# Antibody Fv design against a YwbE family protein from Methanomicrobiaceae

Target sequence: MPFITGEYGNNKTGIRISANQRNISVLSKIMKRKNKEMTTITDARQRSNITPGILVKIVLKKDQRSGKLTDGKVSEILTNSSYHPHGIKVRLSDGQVGRVKEIS

Starting Fv, numbered sequentially along each chain: VH: EVKLEESGGGLVQPGGSMKLSCAASGFTFSEYNMNWVRQSPEKGLEWVAEIGNDPDDPAIYYAESVKERFTILRDDSKSSVYLQMNSLRAEDTGIYYCSRIDKTGGPTPVPWFGVWGAGTTVTVSS VL: DIQMTQSPTSLSASVGETVTITCRTSENIGDDLTWYQQKQGKSPQVLVYNADTLEDGVPSRFSGSGSGTQYSLKINSLQPEDFGTYYCQHAKSDPMTFGGGTKLEIK

The predicted pose of the binder on its target:
């Protein structure tokens, strides 16, 4: 089964836990402590996991500072390699372009 | 220990050039946007430039006052960010900090300058 | 650009007093307000982000509040290590801008 991302509270992307984000933090702690139960996270860095028509969350170029995610349906896969460490670049059906961070 | 260390400052004549360096350690450098912020008595703290973390197509931004004269660069293999400064002016004098952007989680993250180096001083004077 | 106006520009206070520093913005910035402390000869360091959230390791005598266009940093029971300069900053839009600073001095 898949793994739980191990960077609770010390996220690689510099995400800090605010007062209004506490519930997300508590859930992350519970997942780490629950040692045999893991959530499957489909790896958006693998091109094979992304096909036109699926629902994704992407980071647009303009949102690289914040990491804000944009929802959409994949129209075109723009990364030619089988793997990209920052996510597979796609075009959404509305024309927006960015790297996939989550597969819905 | 998360650390940023700037170098390369000094005295330079107006119209001259200088390249600043910032070495990062203690975190996964390739996952963060990096910035330069400067400080002077006259203008206080002033954001200068930002470079995104996408290795193929980083978002790059400049303050209007430095646009077309300064170039921000990064080298993830060296965990370093640079600022090439050309056509320097007296008003570019100040302490230059490199800084890492941190952000809140959730659907609408809020960024801020979460980590600062100690700074390197640039003096533009005849 | 969003203008950040801090008041007062400088403030004299004694150890043990409570002080409040304000930051007014020319536009609504929501929660995109960060407070920094800069001690003499040092770089700025984050105290409060997201308007009201303390950075880890910051003493609870510091608190941030406000929304919209008016924000405050309150320091209860001042300690000797609290003297220095305080800056607000927004990241609502480009360019990110800072306030002019509030210098907190020993009375």
């Amino acid at each position: 089964m898949p793994f739980i991302t191990g960077e609770y509270g010390n996220n690689k992307t510099g995400i800090r836990i605010s007062a209004n984000q506490r519930n997300i933090s508590v859930l992350s702690k519970i997942m780490k402590r629950k040692n045999k139960e893991m959530t499957t996270i489909t790896d958006a860095r693998q091109r094979s996991n992304i096909t036109p028509g699926i629902l994704v969350k992407i980071v647009l170029k303009k949102d690289q500072r914040s990491g804000k995610l944009t929802d959409g349906k994949v129209s075109e896969i723009l990364t030619n390699s089988s793997y990209h460490p920052h996510g597979i670049k796609v075009r959404l059906s509305d024309g927006q372009v960015g790297r996939v961070k989550e597969i819905s | 220990e998360v650390k940023l260390e700037e170098s390369g400052g000094g005295l330079v004549q107006p119209g001259g050039s200088m390249k600043l360096s910032c070495a990062a350690s203690g975190f996964t450098f390739s996952e963060y946007n990096m910035n330069w912020v400067r400080q002077s008595p006259e203008k206080g703290l002033e954001w200068v430039a930002e470079i995104g973390n996408d290795p193929d197509d980083p978002a790059i931004y400049y303050a209007e006052s430095v646009k077309e004269r300064f170039t921000i660069l990064r080298d993830d293999s060296k965990s370093s960010v640079y600022l090439q400064m050309n056509s320097l002016r007296a008003e570019d004098t100040g302490i230059y900090y490199c800084s890492r952007i941190d952000k809140t989680g959730g659907p609408t993250p809020v960024p801020w300058f979460g980590v600062w180096g100690a700074g390197t001083t640039v003096t533009v004077s005849s | 650009d969003i203008q950040m106006t801090q008041s007062p520009t400088s403030l004299s206070a004694s150890v043990g007093e409570t002080v409040t520093i304000t930051c007014r913005t020319s536009e609504n910035i929501g929660d995109d307000l960060t407070w920094y402390q800069q001690k003499q000869g040092k770089s700025p360091q984050v105290l409060v982000y997201n308007a009201d959230t303390l950075e880890d390791g910051v003493p609870s005598r510091f608190s941030g509040s406000g929304s919209g266009t008016q924000y405050s940093l309150k320091i209860n029971s001042l300690q000797p290590e609290d003297f220095g300069t305080y800056y607000c900053q927004h990241a609502k839009s480009d360019p990110m801008t800072f306030g002019g600073g509030t210098k907190l001095e020993i009375k």

Nothing here was measured: all structures and effects on binding are a model's predictions.

## Design 1

VH P58H + VL N50T is predicted to be severely damaging. VH P58, in CDR-H2, only grazes target K61 and Q64, and VL N50 has no lasting contact. The variant cannot be placed reliably on the target. Proline may hold CDR-H2 in shape, but the swaps are not tested separately. The starting Fv remains the current lead.

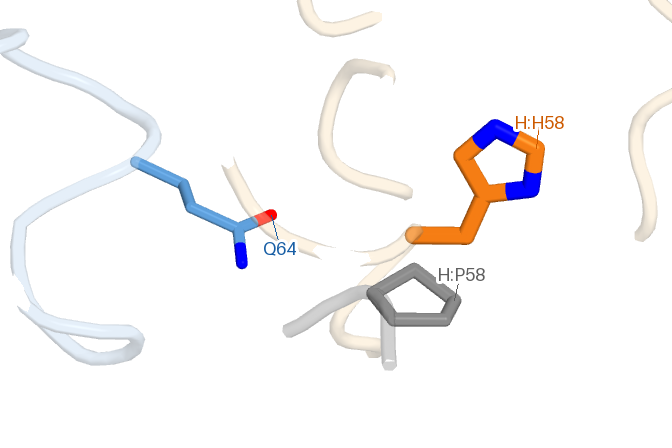
VH P58H near target Q64, overlaid on the earlier pose, with the old side chain gray, the new one orange and target residues blue. In every panel, a dashed line is a polar contact in that particular model; a bond that most other predictions lack is treated as absent in the text.

## Design 2

With VH D54R + P55Y, the modelled interaction gets much weaker. In the current lead, VH D54 forms a salt bridge with target R99, and VH P55 rests against target H84 and H86. The variant has no dependable pose. Arginine could repel R99, and tyrosine could crowd the histidines. Neither swap is kept.

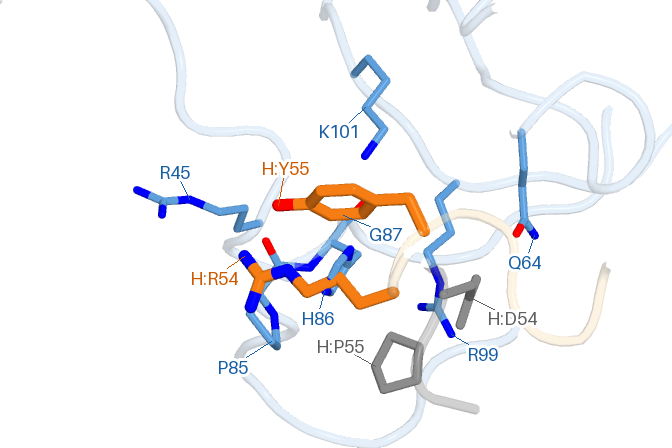
VH D54R + P55Y overlaid on the earlier pose, near target H86, R99 and K101.

## Design 3

VH S30Q + K103R is expected to enhance affinity. VH residue 30 only brushes target H86, before and after. In CDR-H3, VH R103 keeps the lysine's contact with target S66 and G67 and adds a hydrogen bond to the S66 backbone as the pose shifts. Arginine's broad guanidinium group suits backbone carbonyls, making it the likelier contributor, though the pairing leaves this unproven. This becomes the current lead.

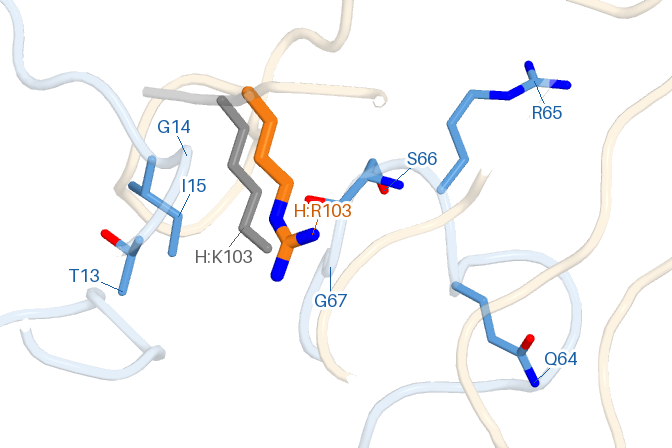
VH K103R beside target Q64, R65, S66 and G67.

## Design 4

VH N53Y is predicted to be highly advantageous. In the current lead, the asparagine hardly reaches target Q64 and H86, whereas tyrosine lies against both. The pose adjusts: VH A59 gains contact with Q64, while VH N33 loses Q64 and VH P55 loses target H84. The gain belongs to this single swap, probably because the broad ring fills space that asparagine leaves open. Y53 is carried forward.

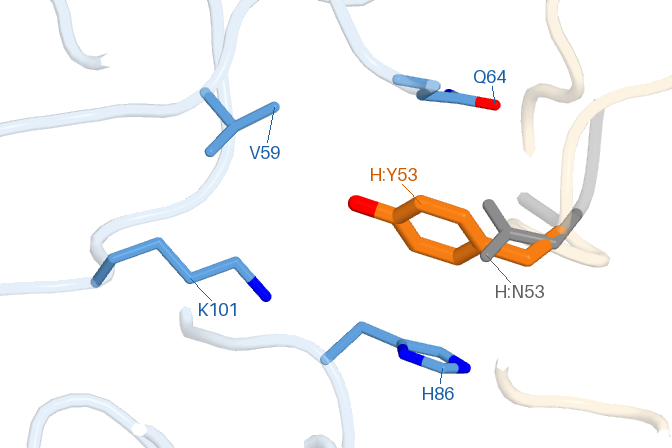
VH N53Y among target V59, Q64, H86 and K101.

## Design 5

For VH R103Q, predicted affinity is essentially unchanged. The arginine now donates hydrogen bonds to the backbone of target Q64, R65 and S66. Glutamine keeps the R65 bond and still leans on S66, and in the shifted pose VH N33 replaces VH A59 against Q64. A positive charge appears dispensable here, since a neutral donor serves about as well. The current lead retains R103.

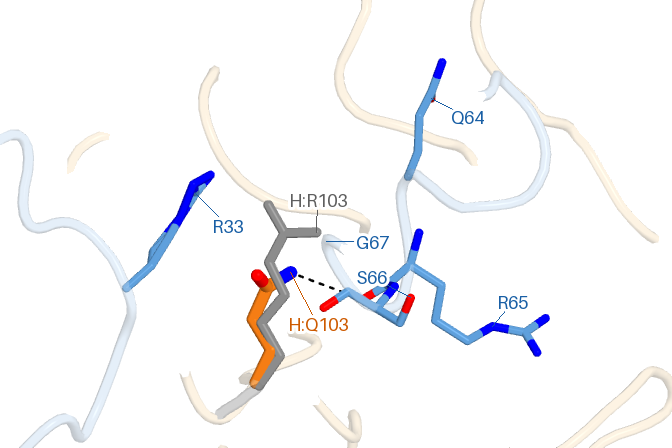
VH R103Q near target Q64, R65 and S66, with the old binder overlaid on the new pose.

## Design 6

A large drop in affinity is expected from VH A59Q + P111W. VH A59 sits against target K61 and Q64, with a backbone hydrogen bond to Q64, and VH P111 nestles against target R65 and S66. No convincing complex emerges for the variant. Both swaps add bulk at close contacts, so crowding is plausible at either site. Both are dropped.

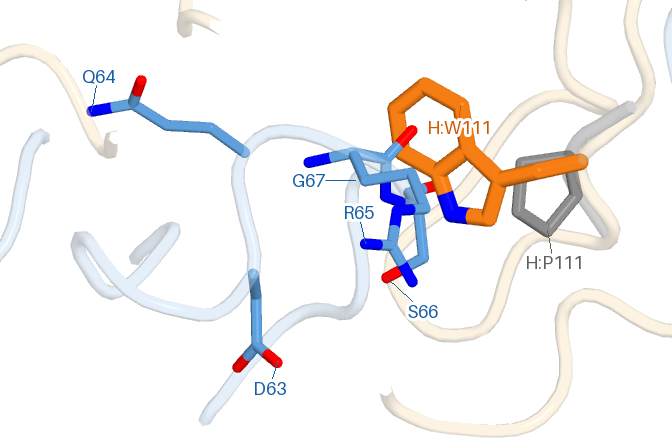
VH P111W overlaid on the earlier pose, beside target Q64, R65 and S66.

## Design 7

The modelled interaction becomes far weaker with VH G52A + D54Y. VH G52 lies at the edge of target Q64, and VH D54 pairs with target R99. The variant's placement is uncertain. Tyrosine cannot supply the salt bridge, and even alanine may restrict a backbone that needs glycine's freedom. The current lead stands.

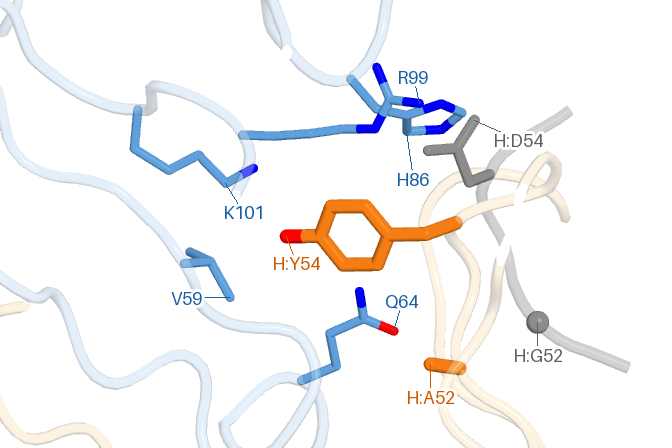
VH G52A + D54Y near target Q64, H86 and R99.

## Design 8

VH D54L + P58R is predicted to be very damaging. Leucine removes the charge facing target R99, while arginine replaces the proline close to target K61 and Q64. The model finds no trustworthy arrangement. Making this acidic loop more positive probably suits its basic surroundings poorly, though loop shape may suffer too. The swaps are discarded.

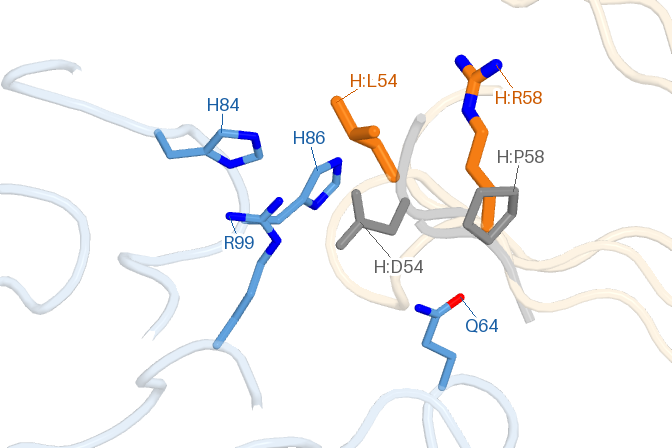
VH D54L + P58R overlaid on the earlier pose, near target Q64, H86 and R99.

## Design 9

VH P58N is expected to reduce affinity sharply. Where proline made only glancing contact, asparagine forms a backbone hydrogen bond with target K61. VH Y53 and D54 also gain backbone bonds with target Q64, and VH N33 touches it. However, VH D57 loses its salt bridge to K61, and VH A59 loses both its packing and its hydrogen bond with Q64.

This isolated swap suggests that proline positions its neighbours, which also fits designs 1 and 8. P58 stays.

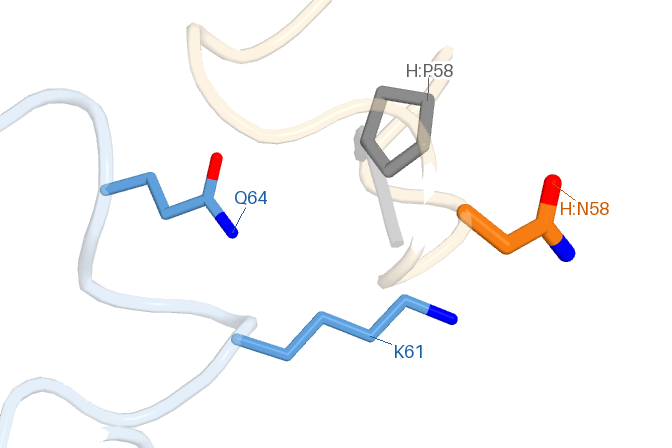
VH P58N beside target K61 and Q64.

## Design 10

VH E31D is predicted to be tolerated, with no clear gain. The CDR-H1 glutamate touches target M1, while the shorter aspartate only skims target H86. The charge is preserved, and the M1 contact seems to matter little. The current lead keeps E31.

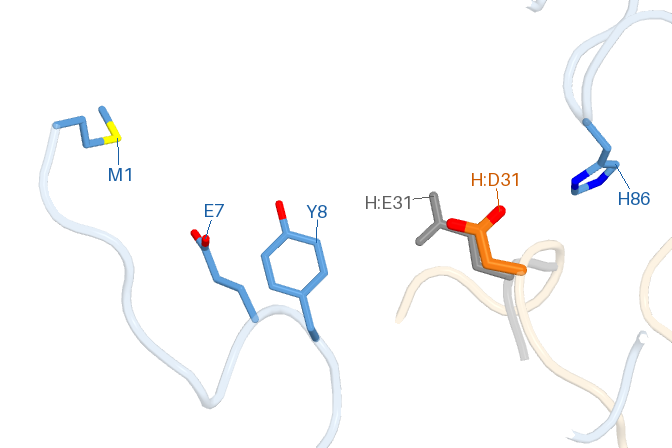
VH E31D with target M1, E7, Y8 and H86.

## Design 11

Under VH Y32E + Y53H, the modelled interaction weakens greatly. VH Y32 lies against target E7, but glutamate finds no stable partner. VH H53 still contacts target Q64 and H86. As the pose moves, VH R103 loses its hydrogen bond to the Q64 backbone and VH N33 gains one. Repulsion from E7 or the smaller ring at 53 could be responsible. Both tyrosines are retained.

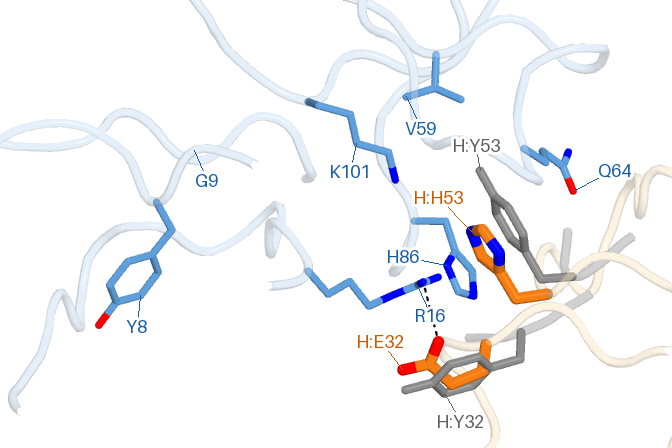
VH Y32E + Y53H with target Y8, R16, Q64 and H86.

## Design 12

VH Y53D + T104G is expected to reduce affinity. VH D53 touches target H86 and makes a backbone hydrogen bond with it, but gives up the tyrosine's contact with target Q64. VH T104 only skirts target N11 and K12, whereas glycine forms a backbone bond with target Q21. In the altered pose, VH P55 regains target H84 and VH A59 leaves Q64. The new bonds may not make up for the missing ring, although glycine could also loosen CDR-H3. The current lead is unchanged.

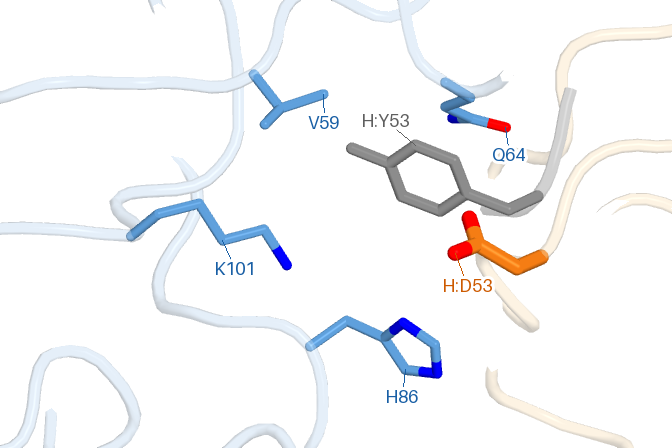
VH Y53D among target V59, Q64, H86 and K101.

## Design 13

Predicted affinity falls steeply with VH Y53R + D102S. VH R53 trades the ring's packing for a backbone hydrogen bond with target Q64 and brings positive charge near target K101. VH residue 102 has no persistent contact in either form. The pose shifts: VH N33 meets target R65, VH A59 slips off Q64, and VH R103 loses its bonds to the Q64 and R65 backbone. Repulsion and lost packing are likely causes, but D102 could also support its own loop. Neither swap is adopted.

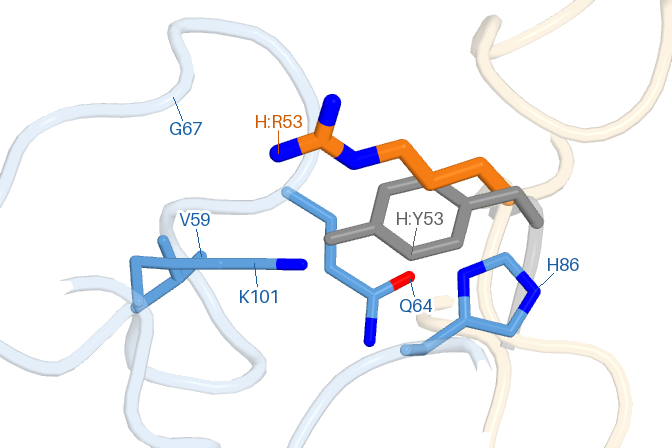
VH Y53R near target Q64, H86 and K101.

## Design 14

The modelled interaction gets stronger with VH G105L + P111V. VH residue 105 goes from brushing target K12 to brushing target I15 and I17. VH V111 sits against target R65 and S66, as proline did. With a shift in pose, VH A59 loses packing with target Q64 and VH R103 loses its bond to the R65 backbone. The contacts do not readily explain the gain, though valine may fit more snugly or relax the loop. This is now the current lead.

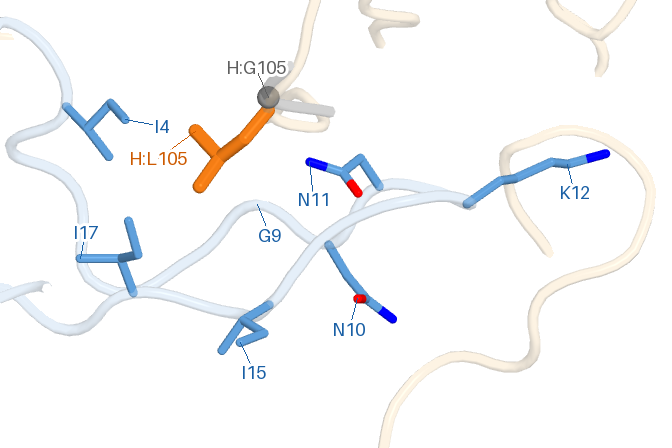
VH G105L near target K12, I15 and I17.

## Design 15

VH E50T + D54N is predicted to be heavily damaging. VH E50 forms a salt bridge with target R65, as VH D54 does with target R99. With both acids neutralised, the model cannot settle on a binding position. Asparagine nearly matches aspartate in shape, which points to charge, but the loss of E50 alone might explain the result. Both acids stay.

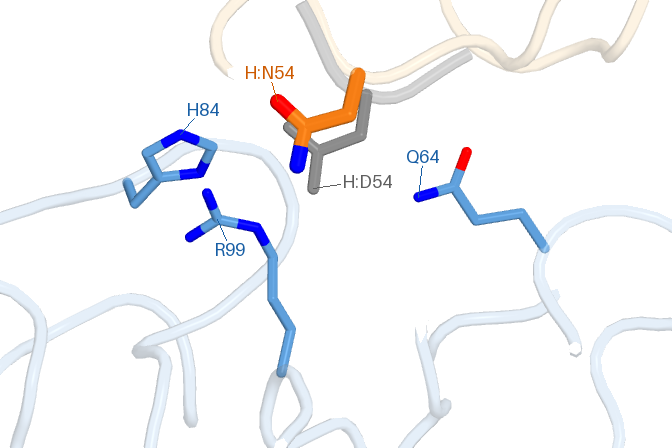
VH D54N overlaid on the earlier pose, near target Q64, H84 and R99.

## Design 16

Reverting with VH Q30S + L105G leaves expected affinity about level. VH residue 30 still only grazes target H86. VH G105 exchanges leucine's faint contact with target I15 and I17 for a backbone hydrogen bond with target N11. In the shifted pose, VH Y32 meets target N10, VH W112 meets target K12, and VH R103 recovers its bond to the target R65 backbone. This hints that R103 and V111 drove the gains in designs 3 and 14, although the new contacts could be compensating. The current lead keeps Q30 and L105.

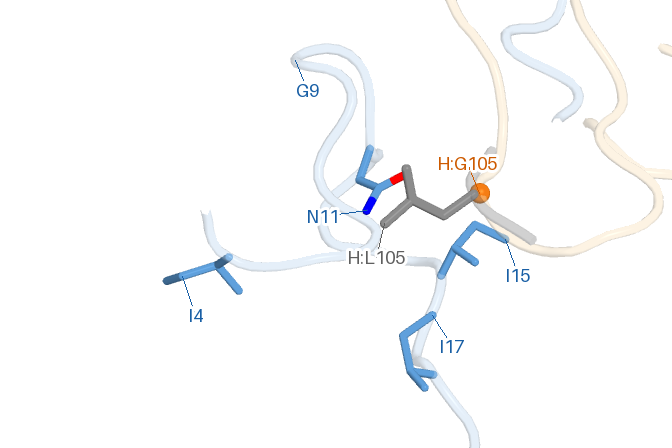
VH L105G near target N11, I15 and I17.

## Design 17

VH G52L + G106P is expected to reduce affinity drastically. VH G52 is just within reach of target Q64, and VH G106 has no regular partner. The variant yields no credible pose. Leucine may crowd CDR-H2, and proline may force CDR-H3 into an unsuitable shape. Both glycines are kept.

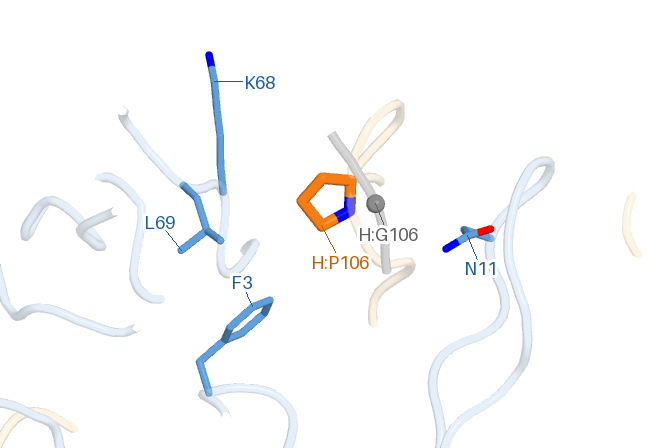
VH G106P overlaid on the earlier pose, near target F3, N11, K68 and L69.

## The best design and what the target favors

Design 14 is the best overall, carrying VH S30Q + N53Y + K103R + G105L + P111V. Its interface is modelled with confidence, and its predicted binding is far stronger than that of the starting Fv.

Final sequence: VH: EVKLEESGGGLVQPGGSMKLSCAASGFTFQEYNMNWVRQSPEKGLEWVAEIGYDPDDPAIYYAESVKERFTILRDDSKSSVYLQMNSLRAEDTGIYYCSRIDRTLGPTPVVWFGVWGAGTTVTVSS VL: DIQMTQSPTSLSASVGETVTITCRTSENIGDDLTWYQQKQGKSPQVLVYNADTLEDGVPSRFSGSGSGTQYSLKINSLQPEDFGTYYCQHAKSDPMTFGGGTKLEIK

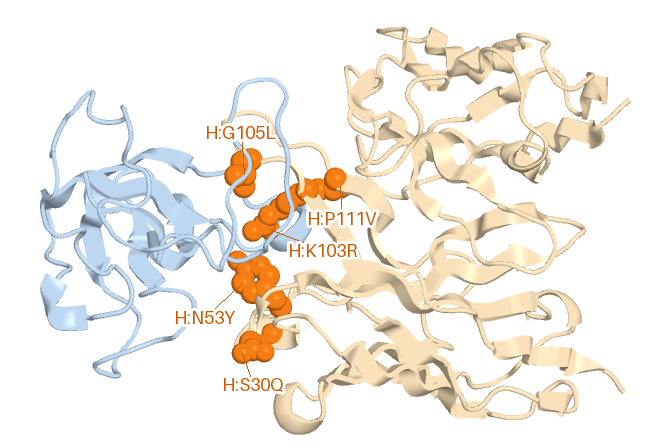
The final complex, with the target pale blue, the binder pale orange and side chains that differ from the start as orange spheres.

The predictions favor acidic side chains facing this basic site. VH E50 and VL D94 pair with target R65, VH D54 and D56 with target R99, and VH D57 with target K61 and K89. VH D56 also hydrogen-bonds to target H84. Every design replacing VH D54 fares much worse in the model, though always with a second swap.

The clearest predicted gain is tyrosine at VH 53, lying against target Q64 and H86. Designs with histidine, aspartate or arginine there all fall short, each alongside another change. CDR-H2 also appears to need P58 for its shape, and probably small residues at VH 52 and 59.

Around target R65 and S66, the model favors compact nonpolar side chains such as VH V111, with VL M96 against R65 and VH P109 against S66 and K68. VH 103 suits a long hydrogen-bond donor, either arginine or glutamine. VH 30, 31 and 105 seem more permissive.

The predictions argue against removing the CDR-H2 acids, adding positive charge near target R99 or K101, putting bulky residues at VH 52, 59 or 111, and replacing VH P58, even when a swap brings new hydrogen bonds.